Designing a minibinder against CheY

The starting design is a 70-residue minibinder that lays two helices against its target, the chemotaxis protein CheY from Nitrobacteraceae. All structures and binding changes here are computed predictions, not experimental observations.

Target sequence: MLNGSDPKTVVLVVEDEALLRMDAVDTIREAGFAVVEAADADAAIALIEGGNDIALVFTDLQLPGSMDGLTLAAAIKQRWPALKVIATSGDHDGGSAGRLPTGEPLLVKPYSNETLKRAIREAIDAG

Starting design: SRRRRRRYERLFRRLLRLPDIDFDKAYREFERFLEHLRAQGYTDEDDYRYLRREFDRLARERFGLDRLAR

Structure prediction before any mutation:
């Protein structure tokens, strides 16, 4: 049965590095999701507030401006507790793919496109 | 591979068309992106050489450097 009322799940990508952002956006679209993008946390919050019905935020921890990605993730958890968050970081200290102090999954750069797709699907399916 | 070359060339063209892009930012983005690809296990050195040549060509065209180089 065809159901034209089932919109694609929307993912917000927050990344200041343009090539990494564009590559992540293309990868997530290939996985079957709609994507909106932001280059910093203020733009990300505006998109979340703007009624885009975002299901998941994929954010770099290292963002320019007044709010870094850790602060963004905490603000999202407080204001939109049902909104899923996956963080990414360029930390090269050799730690395993872990979790933020607030519990969100963390993908340490560099991550593969398949790892990103799997992380998003798992986070959405867990909810 | 030919599919990867086309994908990344598209991204390079999009980067270089950004209105506030400058030479230093463009190359910083490119080098970080190549490091990201290498760490993903993308190991085709012919593709890396191709991508560097193409990025150099696109960047020189965008910033006008070919007209000044001798």
């Amino acid at each position: 049965m065809l159901n034209g009322s089932d919109p694609k799940t929307v993912v917000l990508v927050v990344e200041d590095e343009a090539l990494l952002r564009m590559d992540a956006v293309d990868t997530i679209r290939e996985a079957g999701f709609a994507v909106v993008e932001a280059a910093d946390a203020d733009a990300a919050i505006a998109l979340i507030e703007g009624g885009n019905d975002i299901a998941l935020v994929f954010t770099d921890l290292q963002l320019p401006g007044s709010m870094d990605g850790l602060t963004l993730a905490a603000a999202i958890k407080q204001r939109w507790p049902a909104l899923k968050v996956i963080a990414t970081s360029g930390d090269h200290d050799g730690g395993s793919a872990g979790r933020l102090p607030t519990g969100e999954p963390l993908l340490v750069k560099p991550y593969s496109n398949e790892t990103l797709k799997r992380a998003i699907r798992e986070a959405i399916d867990a909810g | 591979s030919r599919r990867r070359r086309r994908r990344y060339e598209r991204l390079f063209r999009r980067l270089l068309r950004l209105p506030d892009i400058d030479f230093d930012k463009a190359y910083r983005e490119f080098e970080r992106f190549l490091e990201h690809l290498r760490a993903q296990g993308y190991t085709d050195e012919d593709d890396y050489r191709y991508l560097r040549r193409e990025f150099d060509r696109l960047a020189r065209e965008r910033f006008g450097l070919d007209r000044l180089a001798r």

The binder's first helix meets CheY's hydrophobic Leu19 and Met22 and acidic Asp23, Asp26 and Glu30. Its second runs from CheY's Glu17 across Leu19 and Leu20 to the target loop around Pro110. Each round makes swaps in the parent, the best design so far. Residues belong to the binder unless assigned to CheY or the target.

1. Problem: What does p.Glu29Arg + p.Phe33Trp do? Solution: Predicted binding is greatly reduced, and no reliable pose emerges. In the parent, Glu29 hydrogen-bonds to the backbone of CheY's Ala18 and Leu19, while Phe33 rests on the target's Leu19, Leu20 and Asp23. The larger replacements may not fit, but neither is tested alone.

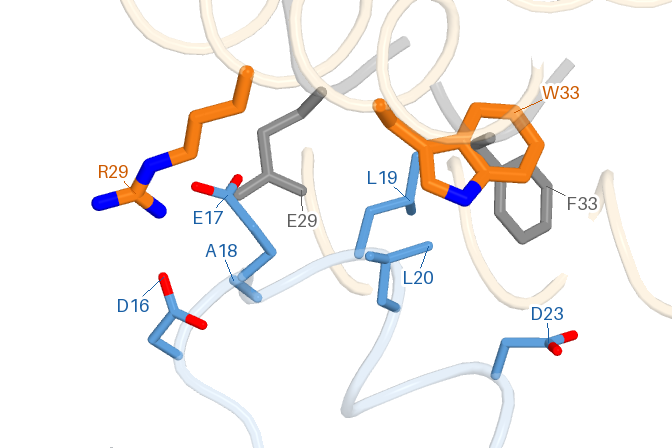
The swaps p.Glu29Arg + p.Phe33Trp near CheY's Glu17 and Leu19, with old side chains gray, new ones orange and target residues blue. The close-ups each come from a single predicted structure, whose polar contacts are dashed; the discussion ignores those that don't recur across predictions.

2. Problem: How does p.Arg7Lys + p.Glu29Asp fare? Solution: It is predicted to bind worse. Lys7 keeps the salt bridge to CheY's Asp23 but loses arginine's links to the target's Thr27, Glu30 and Asp23 backbone. Asp29 gives up the backbone hydrogen bonds. Both charges are preserved, so reach and geometry probably matter.

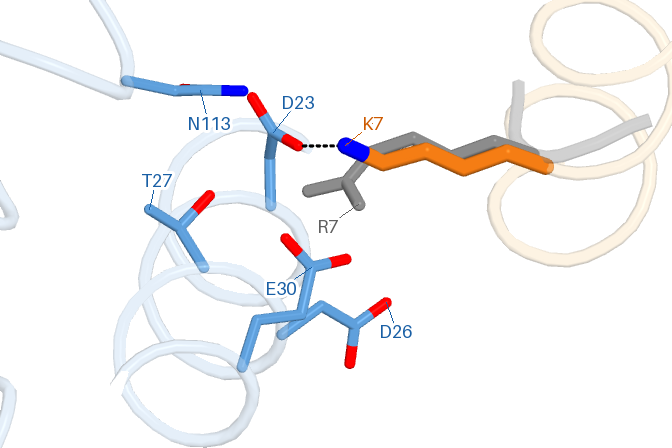
The swap p.Arg7Lys beside CheY's Asp23, Thr27 and Glu30.

3. Problem: What follows from p.Leu15Lys + p.Ala39Val? Solution: The pair is predicted to diminish binding sharply, leaving the binder's placement uncertain. Leu15 normally covers CheY's Leu19, and Ala39 meets its Pro110. Charge on a hydrophobic patch, or branching beside the proline, could be responsible.

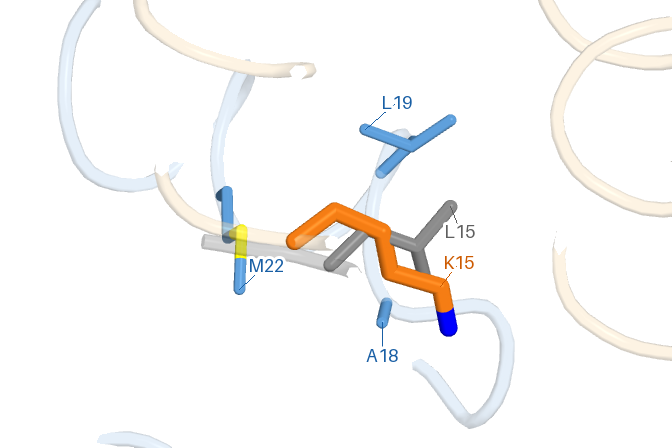
The swap p.Leu15Lys near CheY's Leu19 and Met22.

4. Problem: How does p.Tyr8Glu + p.Phe33Leu compare with the parent? Solution: It is predicted to bind far worse. Glu8 puts a negative charge near CheY's Asp23, while Leu33 holds the target's Leu19 but loses its Leu20 and Asp23. Repulsion and poorer packing may both contribute.

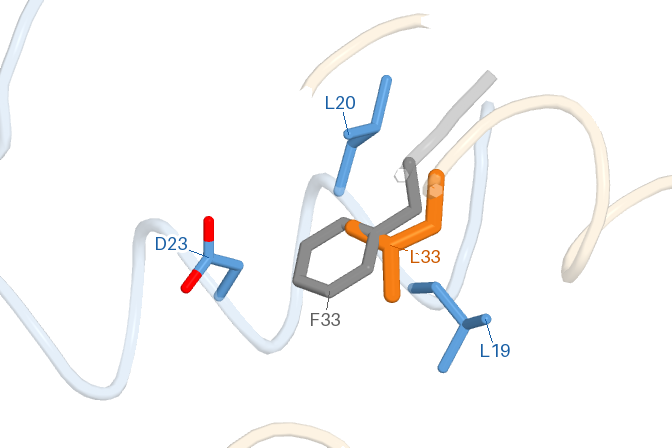
The swap p.Phe33Leu facing CheY's Leu19, Leu20 and Asp23.

5. Problem: What comes of p.Leu11Tyr + p.Tyr42Glu? Solution: Predicted binding is improved, and this becomes the parent. Tyr11 keeps leucine's contacts with CheY's Met22 and Asp23, reaches its Asp26 and hydrogen-bonds to both acids. Glu42, in a loop, only grazes the target's Asn113. Arg14 loses its salt bridge and Leu18 its packing. The ring's wider coverage plausibly helps, though the swaps are not separated.

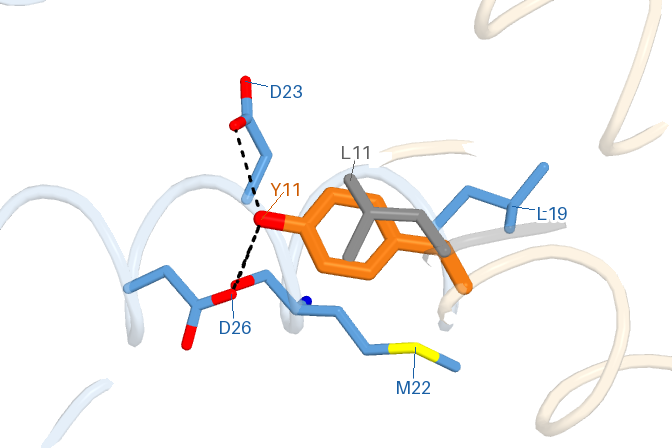
The swap p.Leu11Tyr among CheY's Met22, Asp23 and Asp26.

6. Problem: What happens with p.His36Phe + p.Gln40Ala? Solution: The pair is predicted to boost binding and is carried forward. Phe36 retains histidine's contacts with CheY's Leu20, Pro110 and Tyr111 and adds its Lys109. Ala40 trades a hydrogen bond to the target's Tyr111 backbone for contact with its Pro110, and Glu42 now bonds to CheY's Asn113 backbone. Together, the nonpolar replacements may fit this loop more closely.

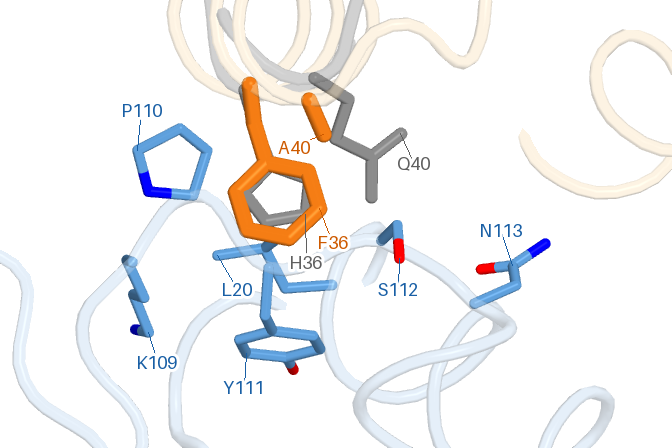
The swaps p.His36Phe + p.Gln40Ala along CheY's Lys109, Pro110 and Tyr111.

7. Problem: What is the effect of p.Phe12Lys + p.Ala40Pro? Solution: Predicted binding is severely reduced, with no dependable pose. Lysine replaces a ring that lies against CheY's Leu19, and proline may distort the second helix where it meets the target's Pro110. Either could unseat the binder.

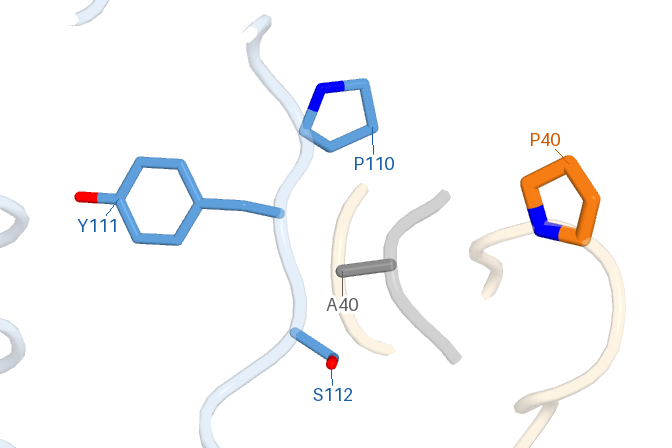
The swap p.Ala40Pro, laid onto the parent's pose, near CheY's Pro110 and Tyr111.

8. Problem: Where does p.Arg10Gln + p.Phe36Tyr lead? Solution: The variant is predicted to bind worse. Gln10 drops the parent's salt bridge to CheY's Asp26. Tyr36 hydrogen-bonds to the target's Tyr111 backbone but stops packing against that residue. The new bond apparently fails to offset the losses.

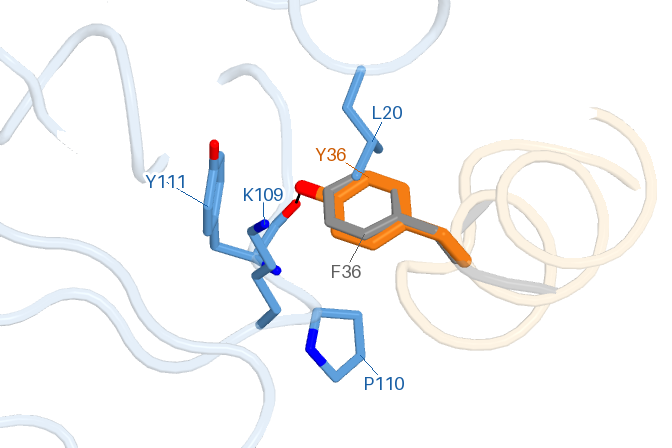
The swap p.Phe36Tyr beside CheY's Pro110 and Tyr111.

9. Problem: What about p.Tyr11Ile + p.Phe36Asn? Solution: These swaps are predicted to diminish binding greatly. Ile11 gains CheY's Leu19 but loses its Asp26, and Asn36 scarcely reaches the target's Leu20 and Pro110. Removing two rings probably leaves too much surface uncovered.

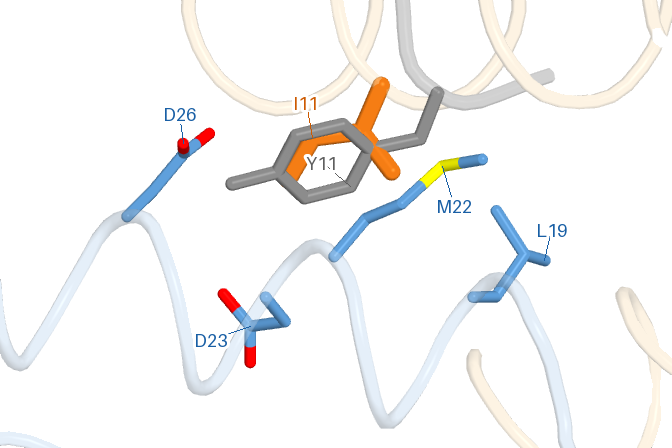
The swap p.Tyr11Ile near CheY's Leu19, Met22 and Asp26.

10. Problem: How does p.Arg7His + p.Tyr11Asn turn out? Solution: Predicted binding is essentially unchanged. His7 loses arginine's polar network, but Arg4 takes over the salt bridges to CheY's Asp23 and Glu30, perhaps compensating. Asn11 still touches the target's Met22 and hydrogen-bonds to its Asp26.

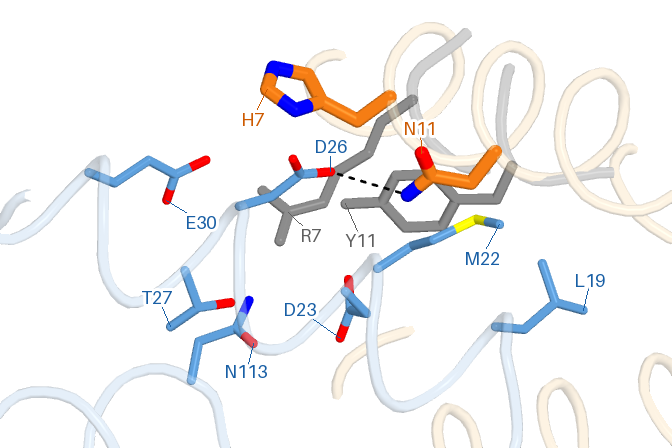
The swaps p.Arg7His + p.Tyr11Asn facing CheY's Met22, Asp26 and Glu30.

11. Problem: What results from p.Tyr11Phe + p.Phe12Leu? Solution: The design is predicted to bind about as well as the parent. Phe11 covers CheY's Met22, Asp23 and Asp26 without the hydrogen bond, and Leu12 maintains contact with its Leu19. The hydroxyl seems dispensable when packing is preserved.

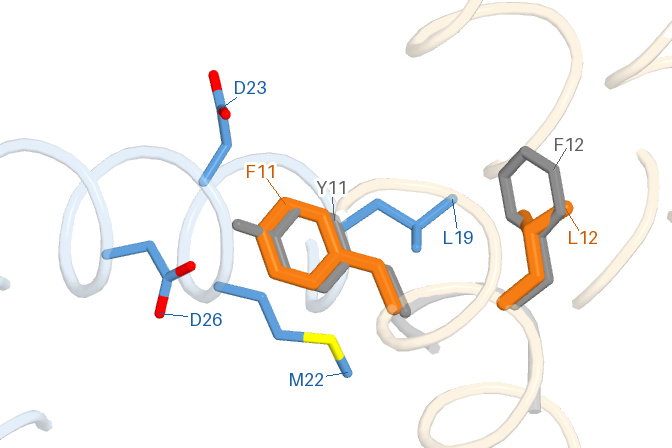
The swaps p.Tyr11Phe + p.Phe12Leu by CheY's Leu19, Met22 and Asp26.

12. Problem: How does p.Arg14Val + p.Phe33Leu perform? Solution: Predicted binding is much reduced. Val14 still meets CheY's Met22, whereas Leu33 again loses its Leu20. New polar contacts from Arg7 and Tyr8 do not rescue the design. Together with round 4, this points toward position 33.

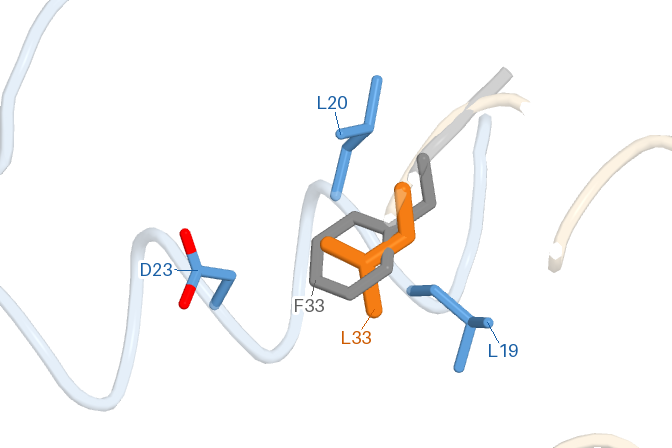
The swap p.Phe33Leu beside CheY's Leu19 and Leu20.

13. Problem: What does p.Phe33His + p.Glu42Pro bring? Solution: It is predicted to bind far worse. His33 touches CheY's Leu19 and Leu20 but no longer its Asp23, and Pro42 lets go of the target's Asn113. A polar ring may suit the two leucines poorly, although proline could also reshape the binder's loop.

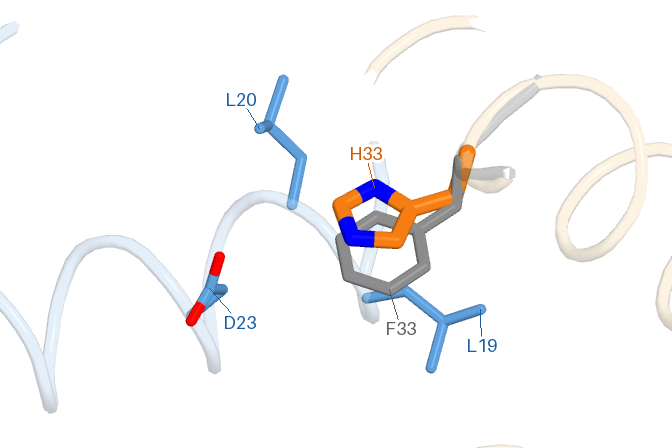
The swap p.Phe33His near CheY's Leu19, Leu20 and Asp23.

14. Problem: What happens after p.Leu34Phe + p.Phe36Tyr? Solution: Predicted binding is reduced. Position 34 makes no lasting target contact either way. Tyr36 again exchanges packing against CheY's Tyr111 for a backbone hydrogen bond, and Arg10's salt bridge disappears. The echo of round 8 suggests that the added hydroxyl fits awkwardly.

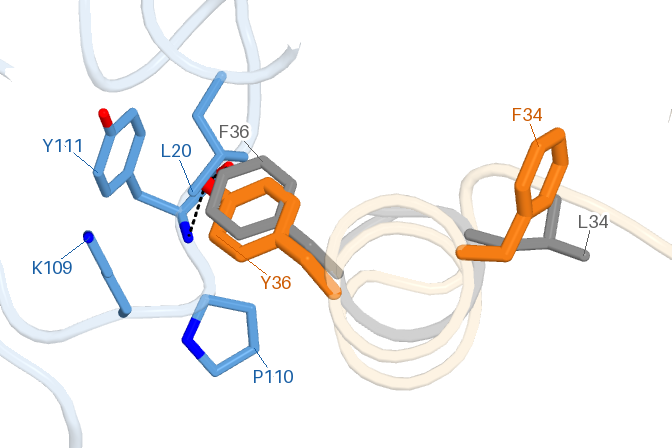
The swaps p.Leu34Phe + p.Phe36Tyr, with CheY's Leu20, Pro110 and Tyr111.

15. Problem: How does p.Arg4Lys + p.Phe36His compare? Solution: Predicted binding stays about level. Lys4 loses only a faint contact with CheY's Asn113. His36 gives up the target's Lys109 but, unlike tyrosine, both packs against and hydrogen-bonds to its Tyr111. This cautions against crediting round 6 to phenylalanine alone.

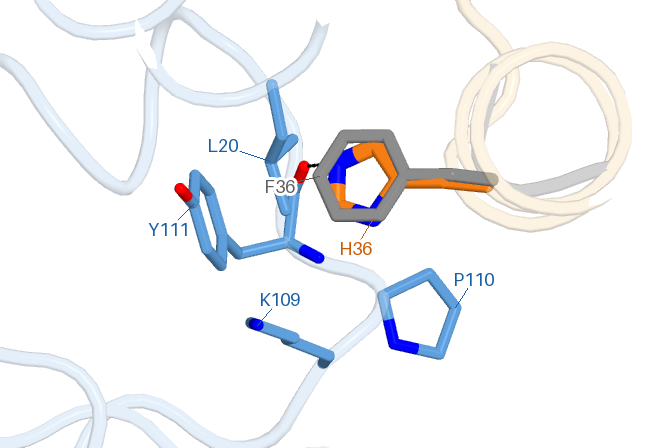
The swap p.Phe36His beside CheY's Lys109, Pro110 and Tyr111.

16. Problem: What is the result of p.Leu18Ile + p.Leu37Val? Solution: The pair leaves predicted binding much the same. Either side chain at loop position 18 merely brushes CheY's Ala18, and Val37 loses a marginal contact with its Asp23. Both sites appear peripheral.

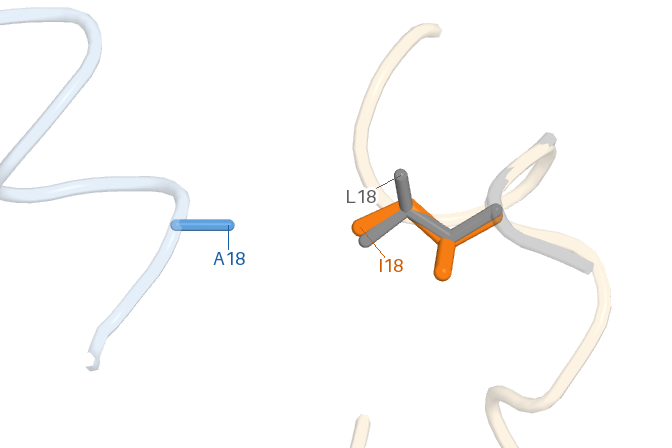
The swap p.Leu18Ile near CheY's Ala18.

17. Problem: How does p.Leu15Phe + p.Glu42Ala fare? Solution: It is predicted to bind comparably to the parent. Phe15 keeps CheY's Leu19 and adds its Ala18, while Ala42 releases the target's Asn113 and Ala40 leaves its Pro110. Gains and losses may cancel, or each may be small.

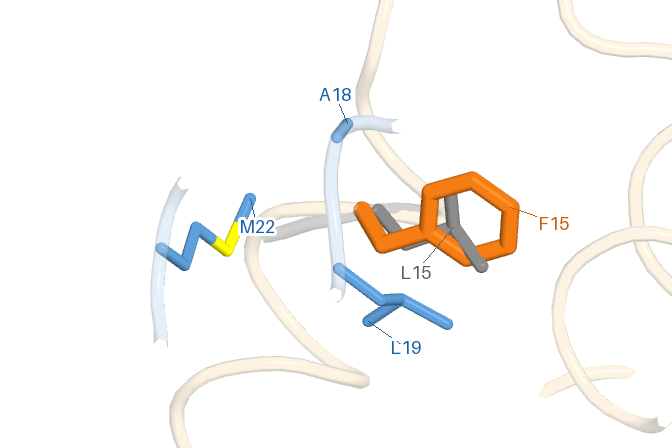
The swap p.Leu15Phe by CheY's Ala18 and Leu19.

18. Problem: What does p.Leu18Ile + p.Glu29Gln do? Solution: Predicted binding is about unchanged. Ile18 remains at the fringe. Gln29 keeps the backbone hydrogen bond to CheY's Ala18 but loses the one to its Leu19, suggesting that a negative charge is optional here.

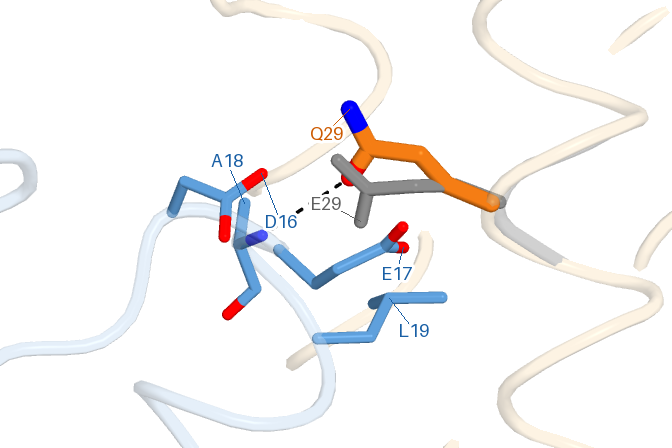
The swap p.Glu29Gln near CheY's Glu17, Ala18 and Leu19.

19. Problem: What follows from p.Glu29Ala + p.Ala39Gly? Solution: Predicted binding holds roughly steady. Ala29 loses both backbone hydrogen bonds, Gly39 hardly reaches CheY's Pro110, and Arg10's salt bridge goes. The contacts do not explain why this costs so little.

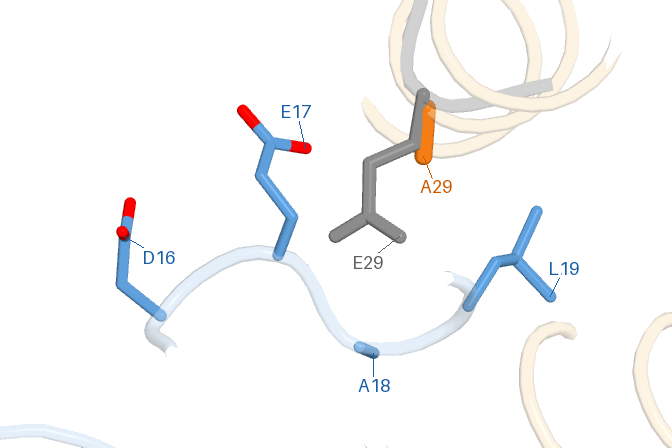
The swap p.Glu29Ala beside CheY's Glu17 and Leu19.

The best design is the parent from round 6, carrying p.Leu11Tyr + p.His36Phe + p.Gln40Ala + p.Tyr42Glu. It is predicted to bind far better than the start, and its interface is modelled with confidence.

Final design: SRRRRRRYERYFRRLLRLPDIDFDKAYREFERFLEFLRAAGETDEDDYRYLRREFDRLARERFGLDRLAR

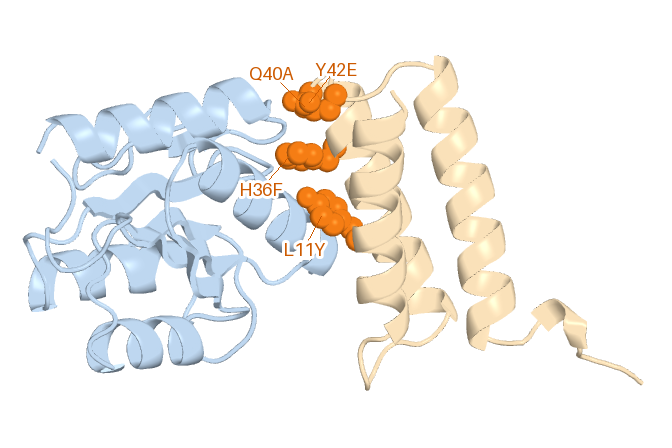
The final complex, with CheY pale blue, the binder pale orange and side chains that differ from the start as orange spheres.

The predictions favor a hydrophobic center with polar edges. On the second helix, they favor Phe33 over CheY's Leu19 and Leu20, and phenylalanine or histidine at 36, alongside a small Ala40, against the target's Pro110 loop. On the first, they favor nonpolar side chains at 12 and 15, an arginine able to reach CheY's Asp23 and Glu30, and a residue at 11 that spans the target's Met22 and Asp26, as tyrosine, phenylalanine and asparagine do. Positions 18 and 37 tolerate conservative swaps, and 29 accepts glutamine or alanine.

The choices to avoid, each inferred from paired swaps, are replacing Phe33, tyrosine or asparagine at 36, lysine at 7, 12 or 15, an acid at 8, isoleucine at 11, arginine or aspartate at 29, and proline at 40 or 42.